# Mutating a minibinder against a DUF192 domain-containing protein

The target is a DUF192 domain-containing protein from an Actinomycetes bacterium. Its binding site is made of loops that mix aromatic side chains, leucines and arginines with accessible backbone groups. The binder is a helical miniprotein of 92 residues. All structures and binding effects described here are model predictions, and none is an experimental finding.

Target sequence: MTKRLVSVASGSVVAGCVREATTALQRSRGLLATPRLIPGECLLISGGFGLRLGASVHTFGMTYPIDVLFCDRRWKVVHRITAMLPNRLSRWVFTARHIVELPAGTVTSGPLEGDRLRLEP

Starting binder sequence: QKSVIEEVLEALESLLELLKRIGGNEDSVYEVVANASDLVLRAYKEGKISEKVVERLRKIRSAYRRRESREKLEELFEELIEAVRKELEEEE

Backbone model:
């Protein structure tokens, strides 16, 4: 069953097909270890390993830009990057527990920082 | 479950790997140093690492401001990682 990611306030679908990083390699490498996303897809990386320090995201080795949402434990967007270029490293986001990587242009207009998301089965 | 010191150590090791891969992109070197600073200073404020680790960070930041070589930054980063590793061993 493919899950989808939805903005709680607006009901808008952020991604209709959520791919979850399920291996340690996928969690550490993100899209570098995963087939390129198509429109409507996202890669979800959740900090299920006792992360108390959050995470950052890098794009070294990538050849295309992506959009990134950093969400806290309760799925509030705490930081967002639109069109993150290859060969960059984001700031460290200490409250991040869920990281969503999406095709560039997907979240240009939202969700915004402060918005809450929901993962639906 | 991993301790905070263990998570800092792993993150710093990953940052060193990135530093070694970065070509002449000055923005990427800045980003690595900034991430290391954020991690170390946060862990210090939470009481999880000592001032000894912060002193190693200060050497890295000073070297970056003085535009010292990539090789020197990597050496200082190795020293920072070793300082954190020693504190992890002491936690046991």
């Amino acid at each position: 069953m493919t899950k989808r990611l939805v903005s709680v306030a607006s009901g808008s679908v952020v991604a209709g097909c959520v791919r979850e990083a399920t291996t340690a390699l996928q969690r550490s490498r993100g899209l570098l270890a995963t087939p390129r996303l198509i429109p409507g897809e996202c890669l979800l990386i959740s900090g299920g390993f006792g992360l108390r320090l959050g995470a950052s995201v890098h794009t070294f080795g990538m050849t295309y830009p992506i959009d990134v949402l950093f969400c806290d434990r309760r799925w509030k967007v705490v930081h967002r990057i639109t069109a993150m270029l290859p060969n960059r490293l984001s700031r460290w986001v200490f409250t991040a527990r869920h990281i969503v990587e999406l095709p560039a242009g997907t979240v240009t207009s939202g969700p915004l920082e402060g918005d809450r998301l929901r993962l639906e089965p | 479950q991993k301790s905070v010191i263990e998570e800092v150590l792993e993150a710093l090791e990953s940052l060193l790997e990135l530093l070694k891969r970065i070509g002449g992109n000055e923005d990427s070197v800045y980003e690595v140093v900034a991430n290391a600073s954020d991690l170390v200073l946060r862990a210090y404020k939470e009481g999880k690492i000592s001032e000894k680790v912060v002193e190693r960070l200060r050497k890295i930041r000073s070297a970056y401001r003085r535009r010292e070589s990539r090789e020197k930054l990597e050496e200082l980063f190795e020293e920072l990682i070793e300082a954190v590793r020693k504190e992890l061993e002491e936690e046991e």

At the start, the binder's first helix runs from V4 and E7, beside target R52 and L53, past A11 at target W92, to L18 and I22 at target F60. On its second helix, S28, E31 and N35 hydrogen bond to the target backbone at N87, L89 and S90, while D38, L39 and R42 lie against the target's W92 and F94. Each design mutates the running best and is compared with it.

## Design 1: E7L

E7L is predicted to boost binding. The binder's glutamate hydrogen bonds to the backbone of target R52, whereas leucine gives up that bond and rests against target F49, R52 and L53. This patch offers a ring, a leucine and the aliphatic stem of an arginine, so covering it with a nonpolar side chain is probably worth more than the polar link. E7L enters the running best.

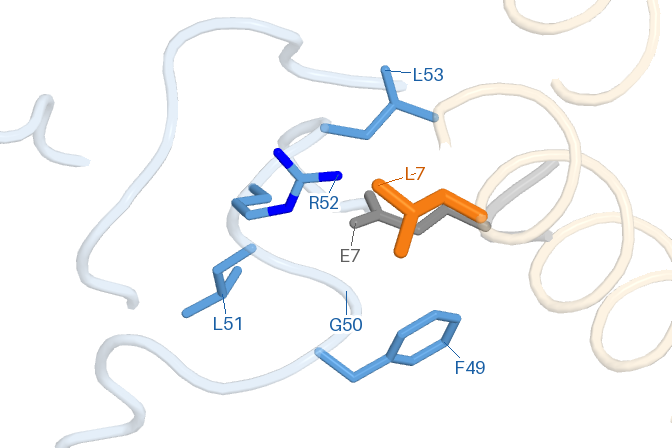
E7L near target F49, R52 and L53, with the old side chain in gray, the new one in orange and target residues in blue. Dashes in these pictures mark polar contacts in a single prediction; a bond that most other predictions lack is treated as absent in the text.

## Design 2: L7K and S28K

With L7K and S28K, computed binding goes down sharply. The binder can no longer be placed reliably, so the lysines' contacts are unknown. One replaces the leucine covering target F49, R52 and L53; the other replaces a serine that touches target F60 and bonds to the N87 backbone. Added positive charge may suit an arginine-rich site poorly, but either mutation could be responsible. Neither is kept.

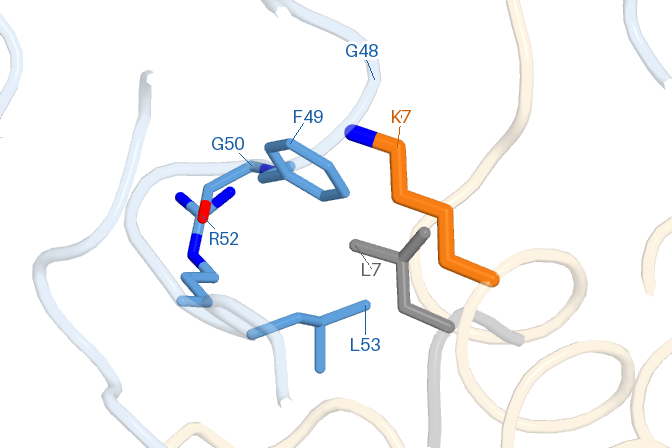
L7K with target F49, R52 and L53.

## Design 3: L18E

L18E is predicted to destabilize the complex severely. Binder L18 sits among target H58, F60 and L89, and with glutamate there no dependable binding arrangement emerges. Burying a carboxylate in such a largely nonpolar hollow would strip it of water with little compensation, a likely reason for the loss. Leucine stays.

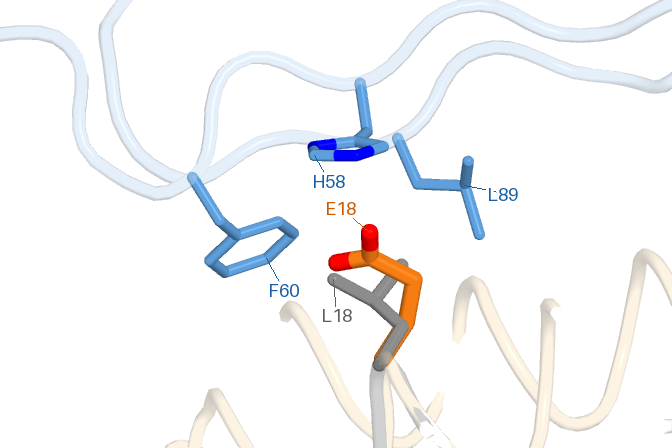
L18E laid onto the earlier design's pose, beside target H58, F60 and L89.

## Design 4: L15M

The modelled interface deteriorates with L15M. The original leucine only grazes target L89, while methionine reaches target W92. Binder L39 also gains contact with target L53, but binder N35 loses its hydrogen bond to the W92 backbone. The flexible methionine may disturb the fit around the tryptophan more than its new contact repays. The mutation is dropped.

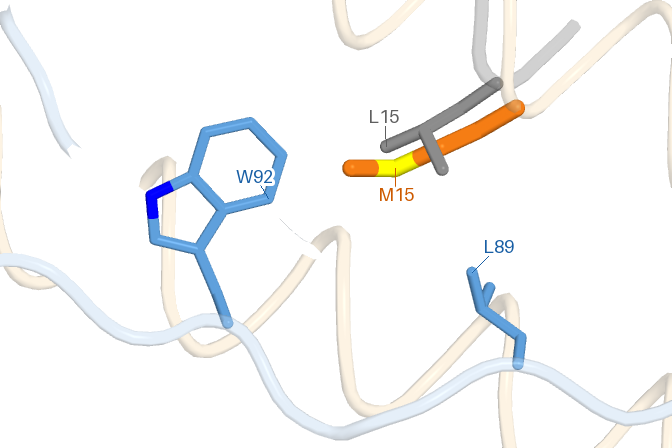
L15M with target L89 and W92.

## Design 5: L18V and R42W

The L18V and R42W design is expected to be a much weaker binder. Its placement is too uncertain to assign new contacts. Valine may be too short to span target H58, F60 and L89 as leucine does, and tryptophan may be too bulky to replace the arginine against target F94. The two effects cannot be separated, and both mutations are discarded.

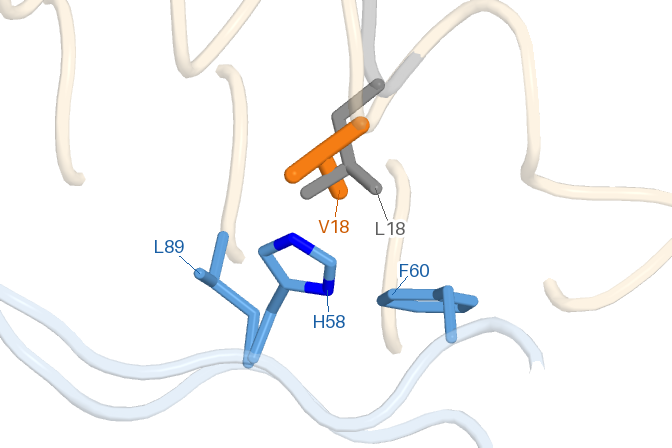
L18V with target H58, F60 and L89.

## Design 6: A11G

A11G is predicted to diminish binding. Alanine's methyl group rests on target W92, and glycine leaves only a faint touch. Binder R21 also comes close to the like charge of target R29. Removing the methyl probably costs a snug contact with the indole ring, and glycine can loosen a helix as well. Alanine is retained.

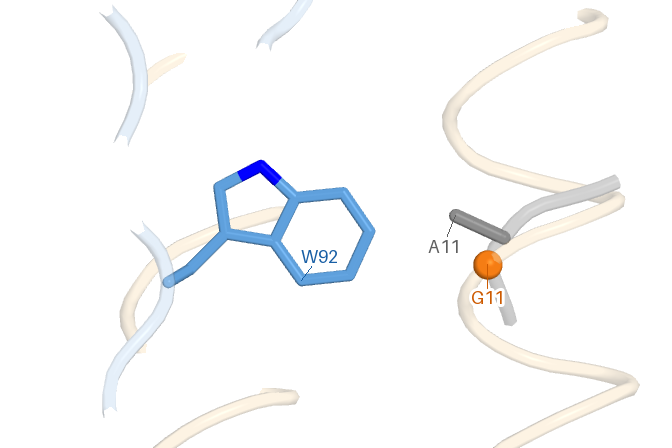
A11G beside target W92.

## Design 7: L18F

Computed binding goes down steeply with L18F. Phenylalanine keeps the leucine's contacts with target F60 and L89, but leaves H58 and reaches N87 and R88. Around target F60, binder S28 loses contact and binder R21 gains it. The ring seems to sit differently in the hollow and disturb its neighbours, suggesting that nonpolar character alone is not enough here. The running best is unchanged.

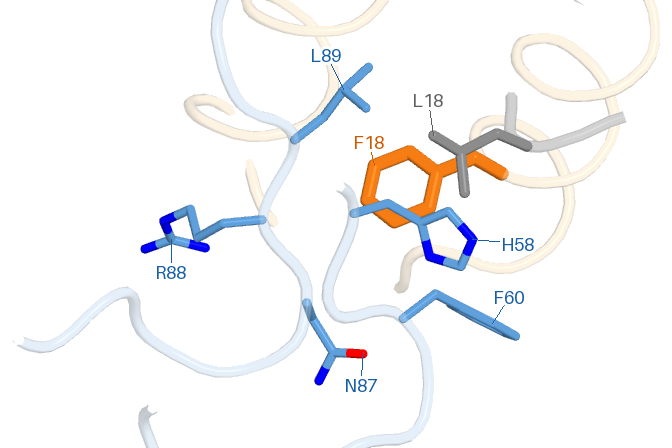
L18F among target H58, F60, N87, R88 and L89.

## Design 8: L7M and R42S

Together, L7M and R42S are predicted to diminish binding greatly. Where leucine covers target F49, R52 and L53, methionine merely brushes F49. Serine at binder position 42 still meets target F94, though with much less side chain than arginine offers. Thinner coverage at both places could explain the result, but neither mutation is isolated. Both are set aside.

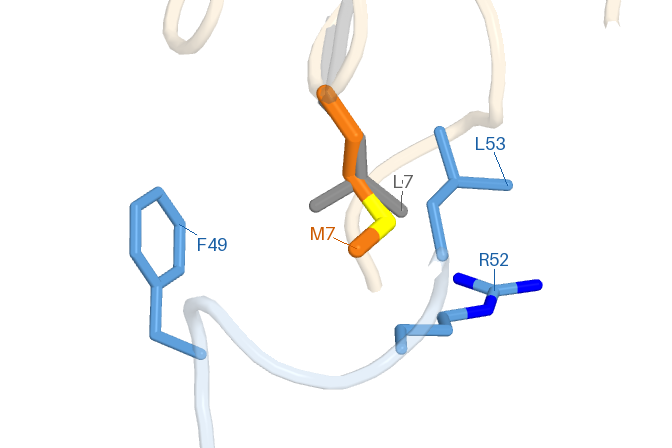
L7M near target F49, R52 and L53.

## Design 9: E10M and S28N

E10M with S28N is predicted to destabilize the complex. Binder position 10 has no lasting target contact before or after, and asparagine at 28 preserves the serine's contact with target F60 and its bond to the N87 backbone.

The differences lie elsewhere. Binder E31 loses its salt bridge to target R88 and its bond to the L89 backbone, while binder N35 exchanges a hydrogen bond to the target W92 backbone for plain contact with that residue. These polar losses may matter, but cannot be traced to either mutation. The pair is not carried forward.

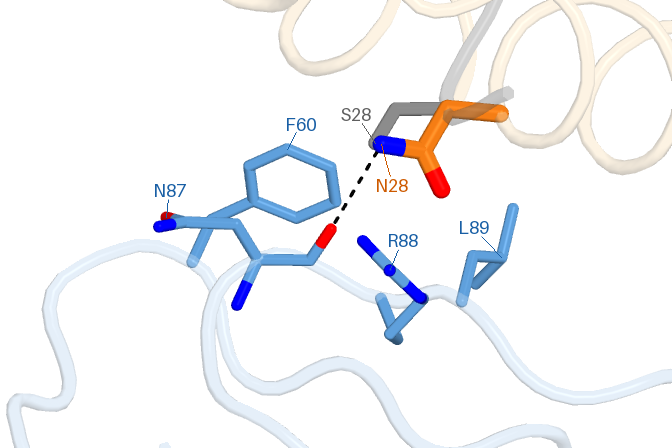
S28N with target F60, N87, R88 and L89.

## Design 10: L39F and R42Y

The modelled interface deteriorates badly with L39F and R42Y. Binder position 39 extends from target W92 to L53 and F94, and position 42 adds target L53 to its F94 contact. Meanwhile, binder A11 leaves target W92, and binder N35 loses a hydrogen bond to target S56. The new rings touch more residues but may prop the neighbouring surfaces apart. Neither is adopted.

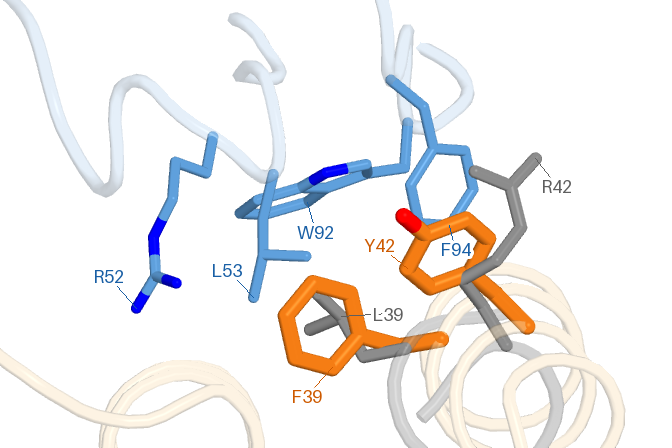
L39F and R42Y with target R52, L53, W92 and F94.

## Design 11: I22A

I22A is expected to make a stronger binder. Isoleucine presses against target F60, which alanine hardly reaches. However, binder R21 now lies against F60, and binder D27 and E31 both settle against target R88. Trimming the branched side chain may let this end of the binder seat more comfortably, and alanine also suits a helix. I22A joins E7L in the running best.

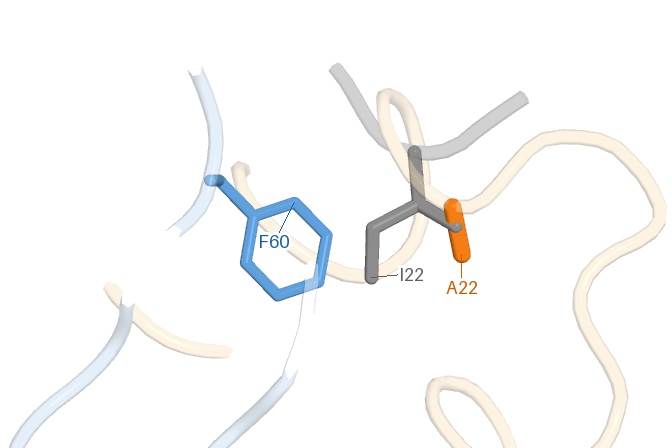
I22A beside target F60.

## Design 12: L18I

With L18I, computed binding goes down. Isoleucine touches the same target residues as leucine, H58, F60 and L89, yet binder D27 and E31 lose their close fit against target R88, and binder N35 loses its bond to target S56. Branching nearer the backbone may shift how the helices sit. Taken with the other replacements here, this suggests that leucine's shape matters, and it remains in place.

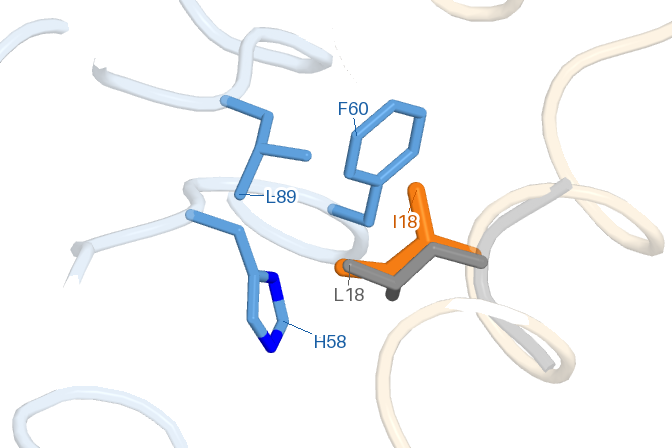
L18I with target H58, F60 and L89.

## Design 13: L39F

On its own, L39F is predicted to destabilize the complex substantially. In the running best, this leucine touches target W92 and F94. Phenylalanine keeps W92 but trades F94 for L53, the binder shifts on the target, and binder Q1 loses contact with target R52. As in design 10, the ring appears too large for the existing fit, and here it does harm without R42Y. It is dropped.

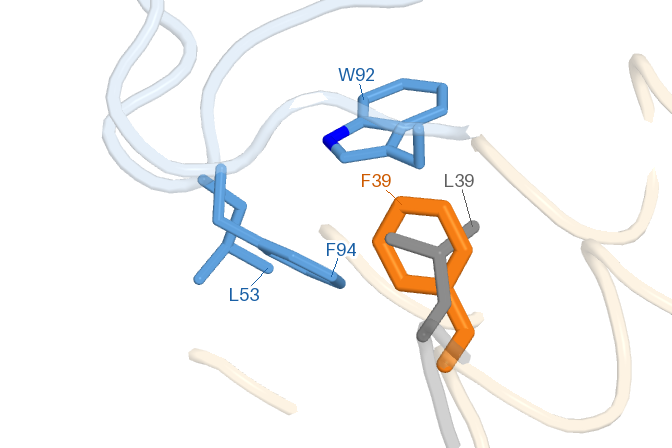
L39F with target L53, W92 and F94.

## Design 14: R21A

R21A leaves computed binding essentially unchanged. Alanine still touches target F60 but cannot make the arginine's hydrogen bond to that residue's backbone, and binder D27 loses contact with target R88. These interactions apparently add little on balance, perhaps because fixing a long, flexible arginine in place has its own cost. The running best keeps R21.

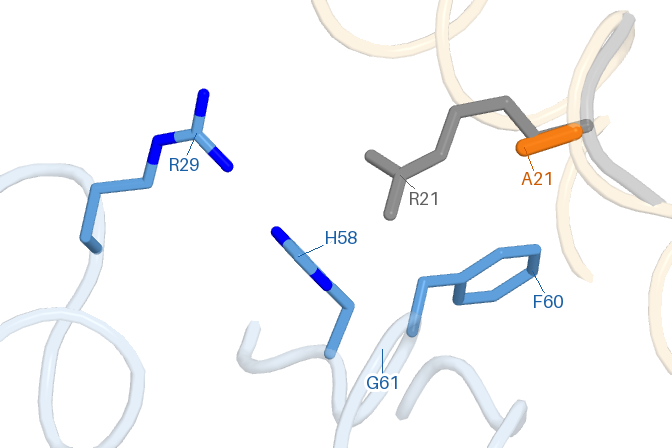
R21A near target R29, H58, F60 and G61.

## Design 15: S28N and E31Q

The modelled interface improves with S28N and E31Q. Like serine, asparagine touches target F60 and bonds to the N87 backbone. Glutamine gives up the glutamate's contact and salt bridge with target R88 and its bond to the L89 backbone, lying instead along target L89, S90 and R91. Binder N35 moves from target L89 to R91 and W92, while binder R21 loses its bond to the target F60 backbone and binder D27 leaves target R88.

Neutral amides may follow this loop more closely, offsetting the lost polar links. S28N also appears in design 9, where the predicted effect is unfavourable, but neither mutation is tested alone, so the credit belongs to the pair. Both enter the running best.

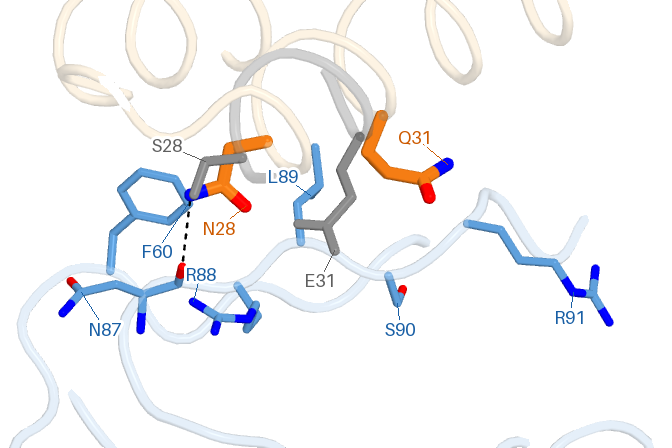
S28N and E31Q with target F60 and the stretch from N87 to R91.

## Design 16: L15P and A22T

L15P with A22T is expected to give a far weaker binder. The original residues only skim target L89 and F60, respectively, and the variant has no trustworthy placement. Proline lacks the backbone NH needed within a helix and could distort the one carrying binder L7, A11 and L18. Threonine also restores branching at position 22, so the cause remains unresolved. Neither mutation is retained.

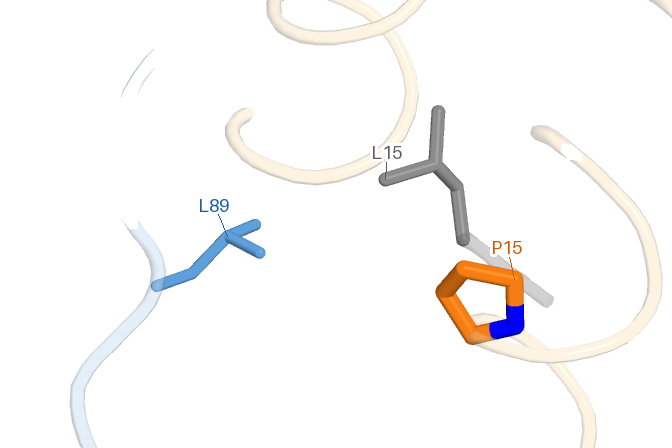
L15P laid onto the earlier design's pose, near target L89.

## Design 17: A11D

A11D is predicted to diminish binding. Aspartate still meets target W92, but sets a charge where alanine presents a methyl. Binder V4 and L39 gain contact with target L53, while binder L7 loses it. Binder L39 also leaves target F94, and the backbone of binder K2 loses its bond to target R52. Together with A11G, this suggests that the tryptophan prefers a small nonpolar partner. Alanine stays.

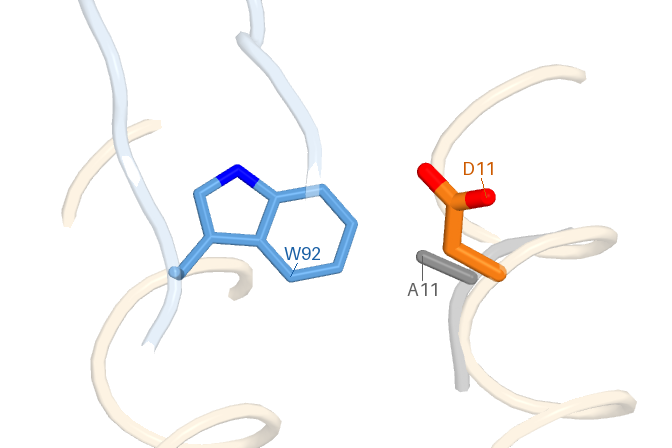
A11D beside target W92.

## The final design

The overall best is design 15, carrying E7L, I22A, S28N and E31Q. It is expected to be a much stronger binder than the starting design, and its interface is modelled with confidence.

Final binder sequence: QKSVIELVLEALESLLELLKRAGGNEDNVYQVVANASDLVLRAYKEGKISEKVVERLRKIRSAYRRRESREKLEELFEELIEAVRKELEEEE

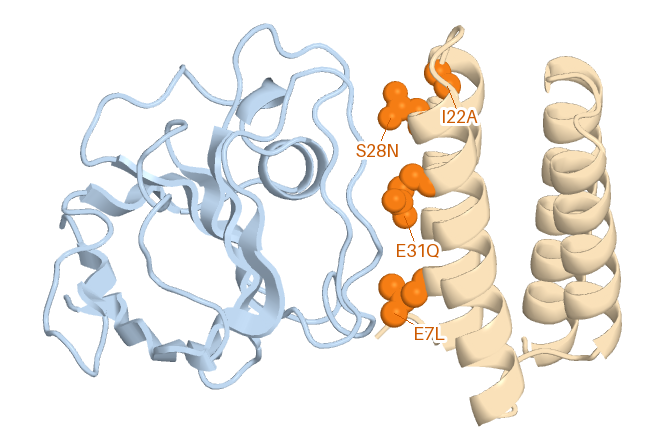
The whole final complex, with the target in pale blue, the binder in pale orange and side chains that differ from the start as orange spheres.

## What this target wants from a binder

The predictions favor nonpolar side chains of well-matched size. On the binder's first helix, that means leucine at 7 against target R52 and L53, alanine at 11 against target W92, and above all leucine at 18 among target H58, F60 and L89. Alanine is preferred to isoleucine at 22, and leucine to methionine at 15, while 21 accepts arginine or alanine.

On the second helix, they favor the pair N28 and Q31 along the target's N87 to R91 loop, even without a salt bridge to R88. Binder N35, never mutated, bonds to target S56 and the S90 and W92 backbone. Binder L39 fits target W92 and F94, with binder D38 and R42 also meeting F94.

The predictions argue against acidic residues at binder positions 11 and 18, glycine at 11, isoleucine at 18, and phenylalanine at 18 or 39. Lysines at 7 and 28, proline at 15 and replacements of R42 also look risky, though each appears only alongside another mutation. Throughout, preserving the fit of neighbouring residues seems to count for more than touching additional target residues.